Q: A cysteine sits in a strand at this site, flanked by isoleucine and asparagine. What protein is it in, and what is the starting binder?

A: The target is a group-specific protein from the Bacillus cereus group, or possibly one domain of it: MEIEALIVQPKEDVLICNLPCTLEVFEGVLGGNVSLMDLPYGYVLICKENKGKQINKVILKRNIEDTFIVVKKDGETGSVMGVKEEKDLLVDIFSKEHIVEEDFDVLVNVLC

The starting binder is a nanobody: EVQLVESGGGLVQAGGSLRLSCVASGILSRNSLNAWYRQPPGNERDWVATIFRDNAAYADSVKGRFTVSRDNAKNTLYLQMNSLEPEDTATYYCWDSRNDIWGQGTLVTVSS

Computed backbone of the complex, before any changes:
């Protein structure tokens, strides 16, 4: 099963890509073992487990290094799923250098 | 403006090999995600392989048999297909995430 996800690279525009929803693919794309970080509204940040070479973003007071992927988590099953109609709002959020919890509040109107 | 053109498809016996090419009319970036998909006759389009920077990922059905590569100097994406099986019969498409564009496809037919 393929999902839409964001790929967020240092110093690059945010990409929306179609990817199979598997750990092996996320590890393949990122080039190593991955860690997951929960974000507001059920989003999940997937990044490499090992320390990166440069800071990409500061998200919720954490330094996120190198390329990362943004997906959504199903609140009932816990399964990873794709972003949907709100993807352009997510691109705006993840285009910022410093992302705080309040930046996710633009999503409230889409979720209702 | 970028356009993608696939070539290298054809009729091959099971166990044989083919190399597909996807030539871009514009610049391919190592910071883009590029992929090969295939559409078997009468079925939906399936993911085959993805390349991003120096990293690659493959569908389980093609692991160990197919290799994706990219030559940015020639603006070309490749798919080397070895040990072909009749189930690999499909139209193969290349995709570029940065421009969100698809090629027109190249037909691969694997006979038993």
């Amino acid at each position: 099963m393929e999902i839409e996800a964001l790929i967020v690279q240092p110093k690059e525009d945010v990409l929306i890509c179609n990817l199979p929803c598997t750990l092996e693919v996320f590890e393949g794309v990122l080039g190593g073992n991955v860690s997951l970080m929960d974000l507001p509204y059920g989003y999940v940040l997937i990044c490499k487990e090992n320390k990166g070479k440069q800071i990409n973003k500061v998200i919720l007071k954490r330094n996120i290094e190198d390329t990362f992927i943004v997906v959504k988590k199903d609140g009932e099953t816990g399964s990873v799923m794709g972003v949907k109609e709100e993807k352009d709002l997510l691109v705006d959020i993840f285009s910022k250098e410093h992302i705080v919890e309040e930046d996710f509040d633009v999503l409230v109107n889409v979720l209702c | 403006e970028v356009q993608l053109v696939e070539s290298g498809g054809g009729l091959v016996q099971a166990g044989g090999s083919l190399r597909l090419s996807c030539v871009a009319s514009g610049i391919l970036s190592r910071n883009s995600l590029n992929a090969w998909y295939r559409q078997p006759p009468g079925n939906e389009r399936d993911w085959v392989a993805t390349i991003f920077r120096d990293n690659a990922a493959y569908a389980d059905s093609v692991k160990g048999r197919f290799t994706v590569s990219r030559d940015n100097a020639k603006n070309t994406l490749y798919l080397q297909m070895n040990s072909l099986e009749p189930e690999d019969t499909a139209t193969y498409y290349c995709w570029d995430s940065r421009n969100d564009i698809w090629g027109q496809g190249t037909l691969v037919t694997v006979s038993s």

The site spans a target strand from Leu15 to Pro20, which includes that cysteine, Cys17, and a helix carrying Val25 and Val29. Mutations are always in the nanobody, which is numbered sequentially rather than by an antibody scheme. All structures here are models, and every effect on binding is computed from them, not measured.

Q: Framework-adjacent Thr50 in CDR2 grazes target Val29, and Trp95 in CDR3 rests on target Cys17. What does Thr50Trp + Trp95His do?

A: It is predicted to weaken binding, so the starting design remains the incumbent. The mutant has no reliable pose. Crowding at position 50 or a smaller, more polar ring at 95 could be responsible.

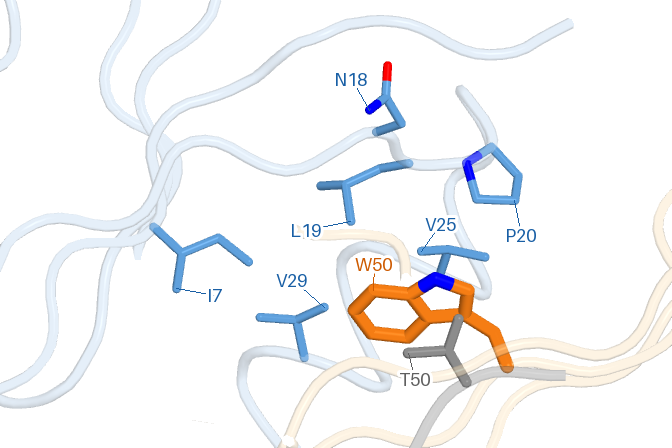
Thr50Trp near target Val25 and Val29, with the old side chain gray, the new one orange and target residues blue. Dashes in these pictures mark polar contacts in a single prediction; the text goes by what most predictions agree on, which may be fewer bonds.

Q: Asn55 hydrogen-bonds to the backbone of target Val29 and packs against Gly31. Ala56 brushes target Gly28, Ser97 contacts target Cys17, and Arg98 skims target Leu15. What about Asn55Tyr + Ala56Thr + Ser97Tyr + Arg98Val?

A: That comes out far behind in the prediction, with no dependable placement. Two bulky tyrosines may be hard to fit where small residues meet the target.

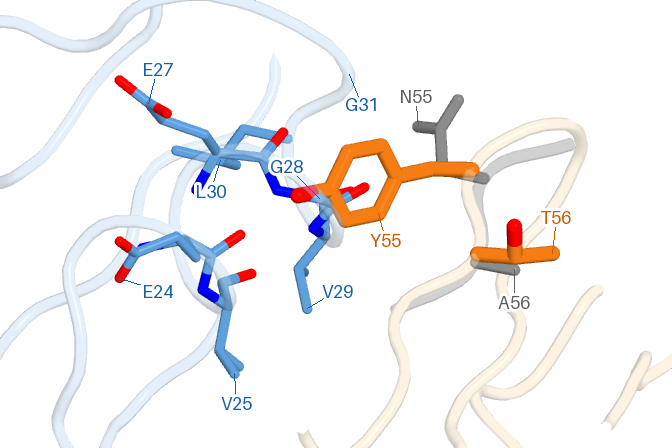
Asn55Tyr + Ala56Thr, overlaid on the earlier pose, near target Gly28, Val29 and Gly31.

Q: Trp95 and Ser97 both lie against target Cys17. How does Trp95Asp + Ser97Gly fare?

A: It is predicted to boost binding greatly and becomes the incumbent. Asp95 makes no lasting contact, but Gly97 forms a backbone-to-backbone hydrogen bond with target Asn18. Asn99 also reaches that residue, while Asn55 and Ala57 settle against the target helix. Losing the serine side chain plausibly lets CDR3 approach the strand, though this mutant cannot separate the two mutations.

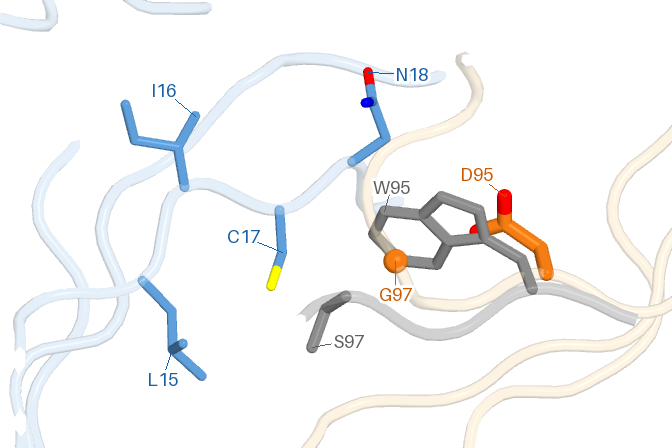
Trp95Asp + Ser97Gly beside target Cys17 and Asn18.

Q: Leu33 in CDR1 packs against target Cys17 and Leu19, and Gly97 holds that backbone bond. And Leu33Glu + Gly97His?

A: The pair is computed to be strongly unfavorable, and no trustworthy pose emerges. Glutamate would put a charge on a nonpolar patch, and histidine may hold CDR3 away from the strand.

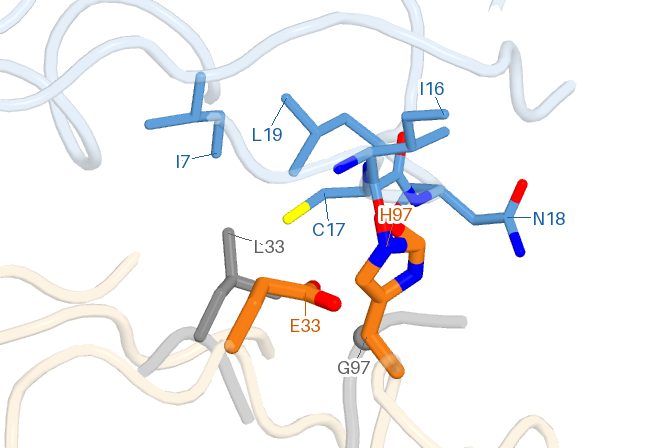
Leu33Glu + Gly97His near target Cys17, Asn18 and Leu19.

Q: Asn31 hydrogen-bonds to target Gln9 and Glu12, and Arg53 to the same Gln9. Asp54 has no stable partner, and Asn99 touches target Asn18. What happens with Asn31Ser + Arg53Gly + Asp54Arg + Asn99Gln?

A: Binding is predicted to diminish sharply. The docking is too uncertain to show new contacts or to implicate any one mutation.

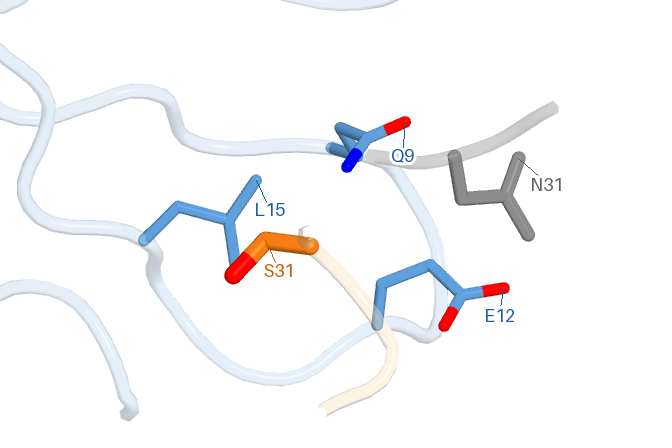
Asn31Ser, overlaid on the earlier pose, near target Gln9, Glu12 and Leu15.

Q: Phe52 in CDR2 sits among target Ile7, Gln9, Val29 and Thr67. What is the effect of Phe52Glu?

A: It is predicted to be highly deleterious, leaving no credible pose. This single change suggests that the ring covers a largely hydrophobic patch, where a carboxylate would shed water with little in return.

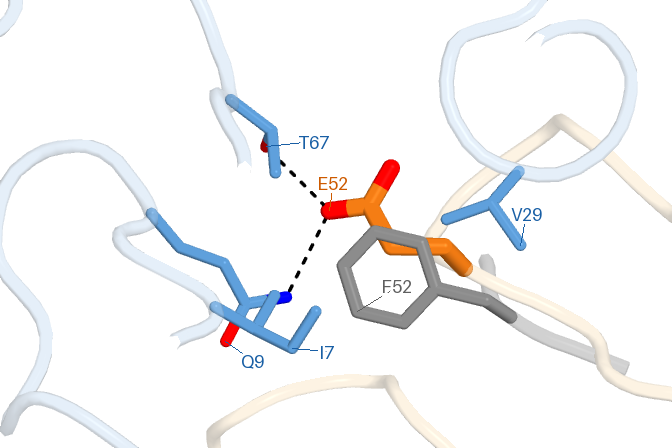
Phe52Glu among target Ile7, Gln9, Val29 and Thr67.

Q: Asn31 and Arg53 still bond to target Gln9, Ala56 just reaches target Gly28, and Ala57 lies on target Val25 and Gly28. How about Asn31Leu + Arg53Pro + Ala56Asn + Ala57Phe?

A: This mutant falls far behind in the prediction and cannot be placed with confidence. Proline might distort CDR2, or phenylalanine might be too large so near the helix.

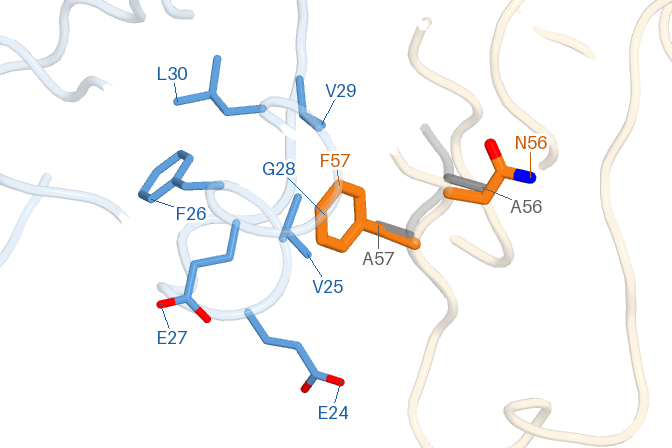
Ala56Asn + Ala57Phe, overlaid on the earlier pose, near target Val25 and Gly28.

Q: Asp95 has no steady partner on the target. What does Asp95Trp do?

A: It is predicted to strengthen binding and is carried forward. The restored tryptophan packs against target Glu2, Asn18, Leu19 and Pro20, probably covering surface that aspartate leaves bare. Thr50 gains target Val25, Phe52 trades target Thr67 for Leu15, and Asn31 rearranges its contacts. The new incumbent differs from the start only by Ser97Gly, so the glycine accounts for the earlier predicted gain.

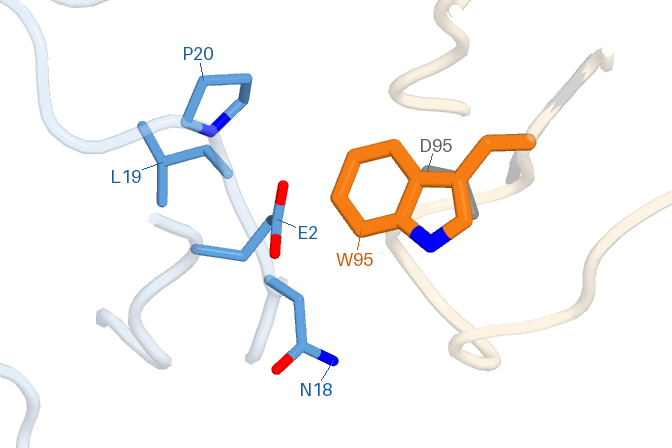
Asp95Trp near target Glu2, Asn18, Leu19 and Pro20, with the old binder overlaid on the new pose.

Q: Ser29 makes no regular contact. Asn31 and Arg53 both hydrogen-bond to target Gln9, and engage target Glu12 by a hydrogen bond and a salt bridge respectively. Arg98 leans on target Cys17. What of Ser29Leu + Asn31Ser + Arg53Thr + Arg98Gln?

A: The set is computed to be favorable and becomes the incumbent. Leu29 stays off the target, Ser31 grazes target Leu15, Thr53 grazes target Gln9, and Gln98 packs against target Leu15. Asn55 loses a bond to the backbone of target Gly28. The contacts do not explain the gain, but the polar links to Gln9 and Glu12 appear dispensable.

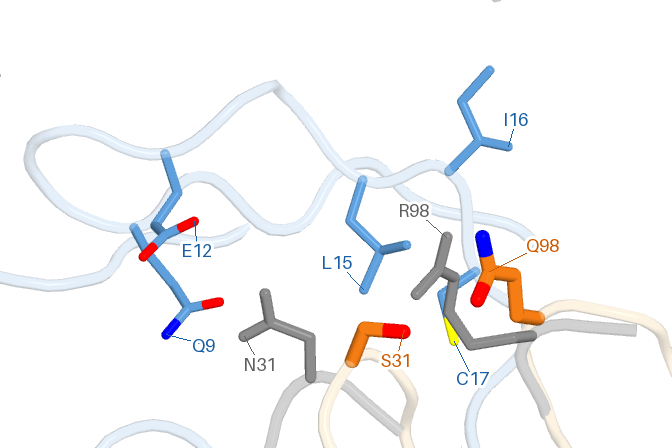
Asn31Ser + Arg98Gln near target Gln9, Glu12, Leu15 and Cys17.

Q: Gly97 bonds through its backbone to target Asn18, which Asp100 touches lightly. What does Gly97Leu + Asp100Ser give?

A: It is predicted to weaken binding severely, with no settled pose. Leucine may obstruct the close backbone approach that glycine allows, although the serine could contribute.

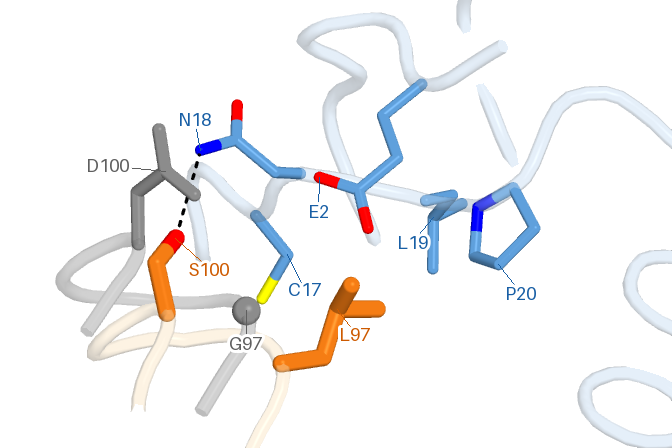
Gly97Leu + Asp100Ser near target Cys17, Asn18 and Leu19.

Q: Ser31 skims target Leu15, Leu33 packs against target Leu19, Asn55 bonds to the backbone of target Val29, and Ala56 brushes target Gly28. How does Ser31Lys + Leu33Gly + Asn55Asp + Ala56Pro compare?

A: It comes out far behind in the prediction, and its placement is unresolved. Glycine removes a hydrophobic side chain, aspartate lacks asparagine's hydrogen-bond donor, and proline constrains the loop. Any of these could matter.

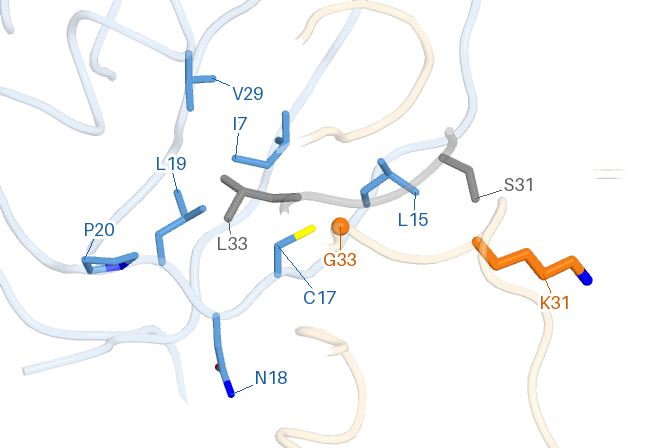
Ser31Lys + Leu33Gly near target Leu15, Cys17 and Leu19.

Q: Leu33 meets target Leu19, Thr50 meets target Val25, and Ala56 is just within reach of target Gly28. Phe52 covers target Ile7, Gln9, Leu15 and Val29. What about Leu33Tyr + Thr50Asn + Phe52Tyr + Ala56Val?

A: The combination is predicted to be strongly deleterious. Tyr33 spreads across target Cys17, Leu19, Pro20, Val25 and Val29, and Tyr52 hydrogen-bonds to target Gln9 but leaves Leu15. Asn50 keeps only a light touch on target Val25, Val56 changes little, and Trp95 loses target Leu19. Tyr33 may be displacing useful packing, so added contacts need not mean a better fit.

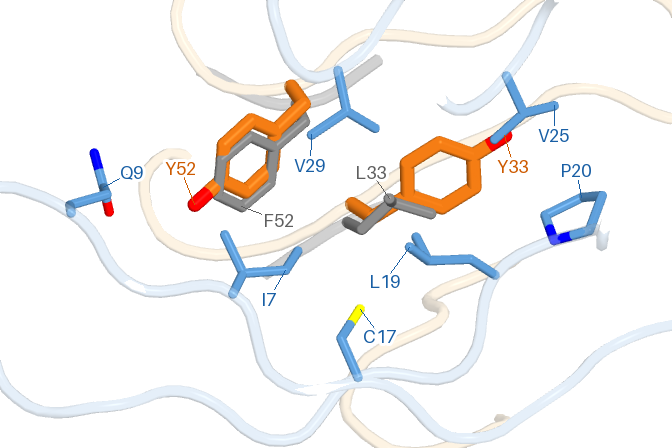
Leu33Tyr + Phe52Tyr among target Ile7, Gln9, Leu19 and Val29.

Q: Ser31 and Gln98 both reach target Leu15, Phe52 covers its patch around target Ile7, and Gly97 pairs with target Asn18. And Ser31Thr + Phe52Tyr + Gly97Leu + Gln98Val?

A: Predicted binding diminishes greatly, and no convincing pose is found. Gly97Leu is again a suspect, though it is not isolated.

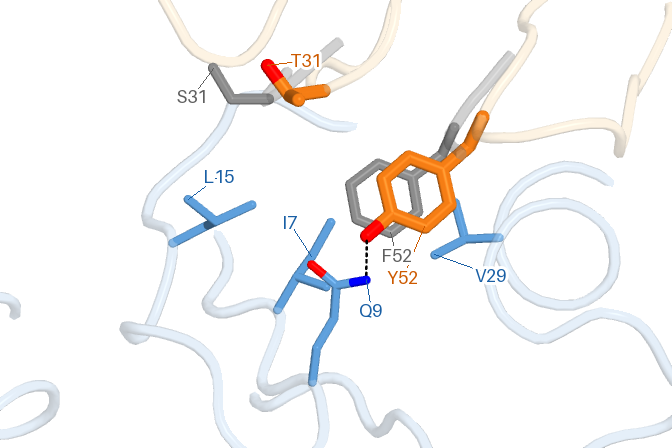
Ser31Thr + Phe52Tyr near target Ile7, Gln9, Leu15 and Val29.

Q: Ser32 grazes target Cys17, while Thr50, Phe52 and Gly97 retain their contacts with target Val25, Ile7 and Asn18 respectively. What does Ser32Arg + Thr50Ala + Phe52Trp + Gly97Pro do?

A: It is computed to be very unfavorable, without a reliable binding mode. Proline has no backbone NH and restricts the chain, so it could disrupt the strand pairing. The larger residues at 32 and 52 may also crowd the interface.

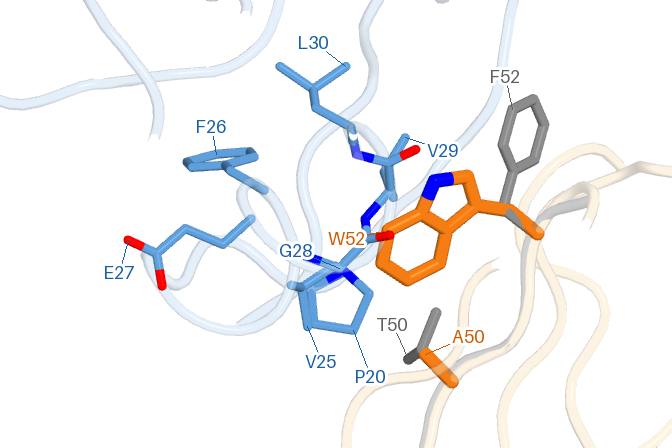
Thr50Ala + Phe52Trp, overlaid on the earlier pose, near target Val25 and Val29.

Q: Ser32, Thr53 and Asp100 lightly touch target Cys17, Gln9 and Asn18 respectively, and Asp54 has no partner. How does Ser32Pro + Thr53Arg + Asp54Arg + Asp100Asn fare?

A: It is predicted to weaken binding by a wide margin. Pro32 packs against target Leu15 and Arg53 regains its bond to target Gln9, while Arg54 stays unpartnered and Asn100 only grazes target Asn18. Despite some new packing elsewhere, Thr50 loses target Val25, Phe52 loses target Leu15, and Trp95 loses target Pro20. Those hydrophobic losses may outweigh the gains.

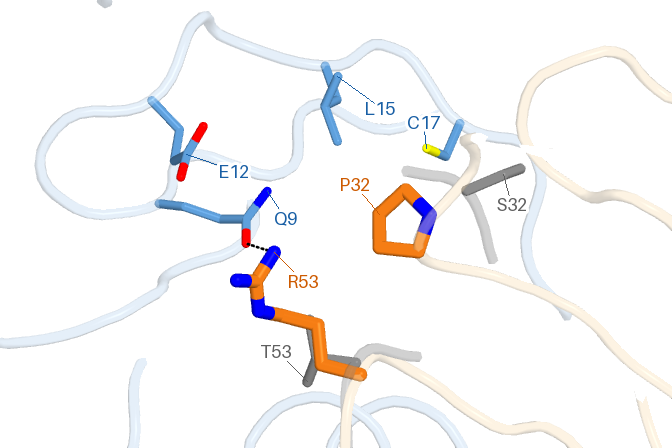
Ser32Pro + Thr53Arg near target Gln9, Leu15 and Cys17.

Q: Leu33 rests on target Leu19, and Ala57 skims target Glu24, Val25 and Gly28. What about Leu33Ile + Ala57Gly?

A: The mutant comes out behind in the prediction. Ile33 reaches target Ile7, Cys17 and Leu19, while Gly57 only brushes target Gly28. Tyr37, Thr50 and Phe52 lose their packing with target Glu2, Val25 and Leu15 respectively. Either the altered branching or the missing methyl group may shift the fit.

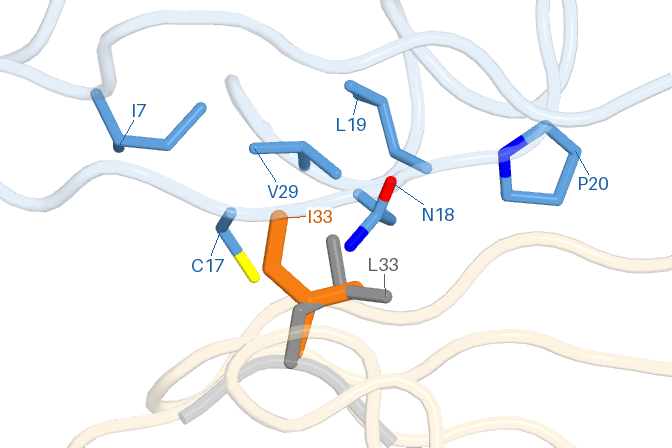
Leu33Ile near target Ile7, Cys17 and Leu19.

Q: Asp100 sits at the edge of target Asn18. What is the effect of Asp100Asn alone?

A: It is predicted to be neutral, and the incumbent stays. Asn100 packs more closely against target Asn18, but the charge here seems to matter little.

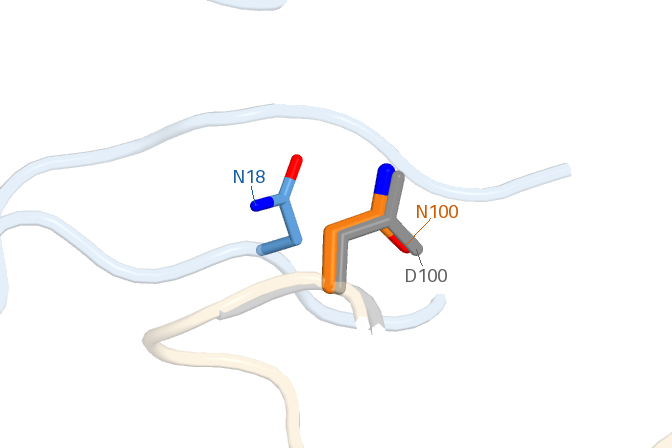
Asp100Asn beside target Asn18.

Q: Ser32 makes only glancing contact with target Cys17. What does Ser32Phe do?

A: It is predicted to diminish binding sharply, even though Phe32 packs against target Leu15. The contacts do not explain the loss. Since the arginine and proline mutants also fall behind, this position may need a small residue that leaves the shape of CDR1 undisturbed.

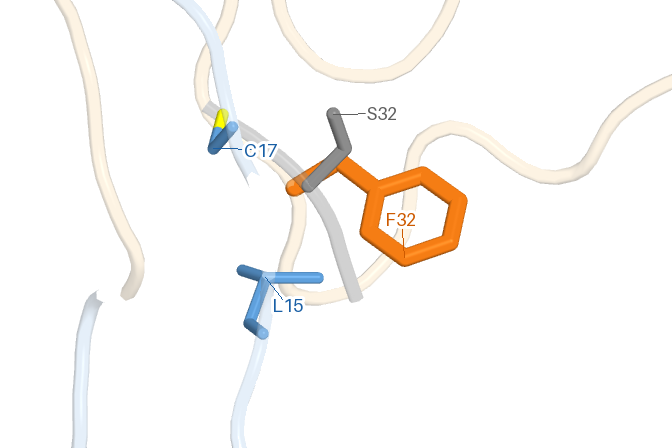
Ser32Phe near target Leu15 and Cys17.

Q: Which design is best overall?

A: The incumbent carrying Ser29Leu + Asn31Ser + Arg53Thr + Ser97Gly + Arg98Gln comes out far ahead of the start in the prediction, with a confidently modelled interface: EVQLVESGGGLVQAGGSLRLSCVASGILLRSSLNAWYRQPPGNERDWVATIFTDNAAYADSVKGRFTVSRDNAKNTLYLQMNSLEPEDTATYYCWDGQNDIWGQGTLVTVSS

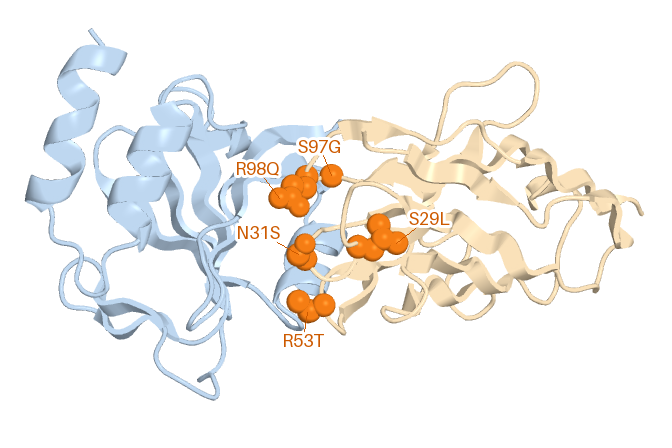
The final complex, with the target pale blue, the binder pale orange and side chains that differ from the start as orange spheres.

Q: What does this target want from a binder?

A: The predictions favor close backbone pairing surrounded by hydrophobic packing. Glycine at binder position 97 pairs with target Asn18, and every mutant with a side chain there fares poorly. Position 95 favors a broad tryptophan ring over target Leu19 and Pro20, and position 52 favors phenylalanine against target Ile7, Leu15 and Val29.

With less direct evidence, they favor keeping Leu33 on target Leu19, Thr50 on target Val25, Gln98 on target Leu15, and Asn55 bonded to the backbone of target Val29. Framework Tyr37 contacts target Glu2, and Trp47 contacts target Pro20 and the helix, though neither is varied.

They disfavor a negative charge at 52, bulk at 32 and probably anything larger than glycine at 97. Extra hydrogen bonds to target Gln9 do not appear worth sacrificing the surrounding packing.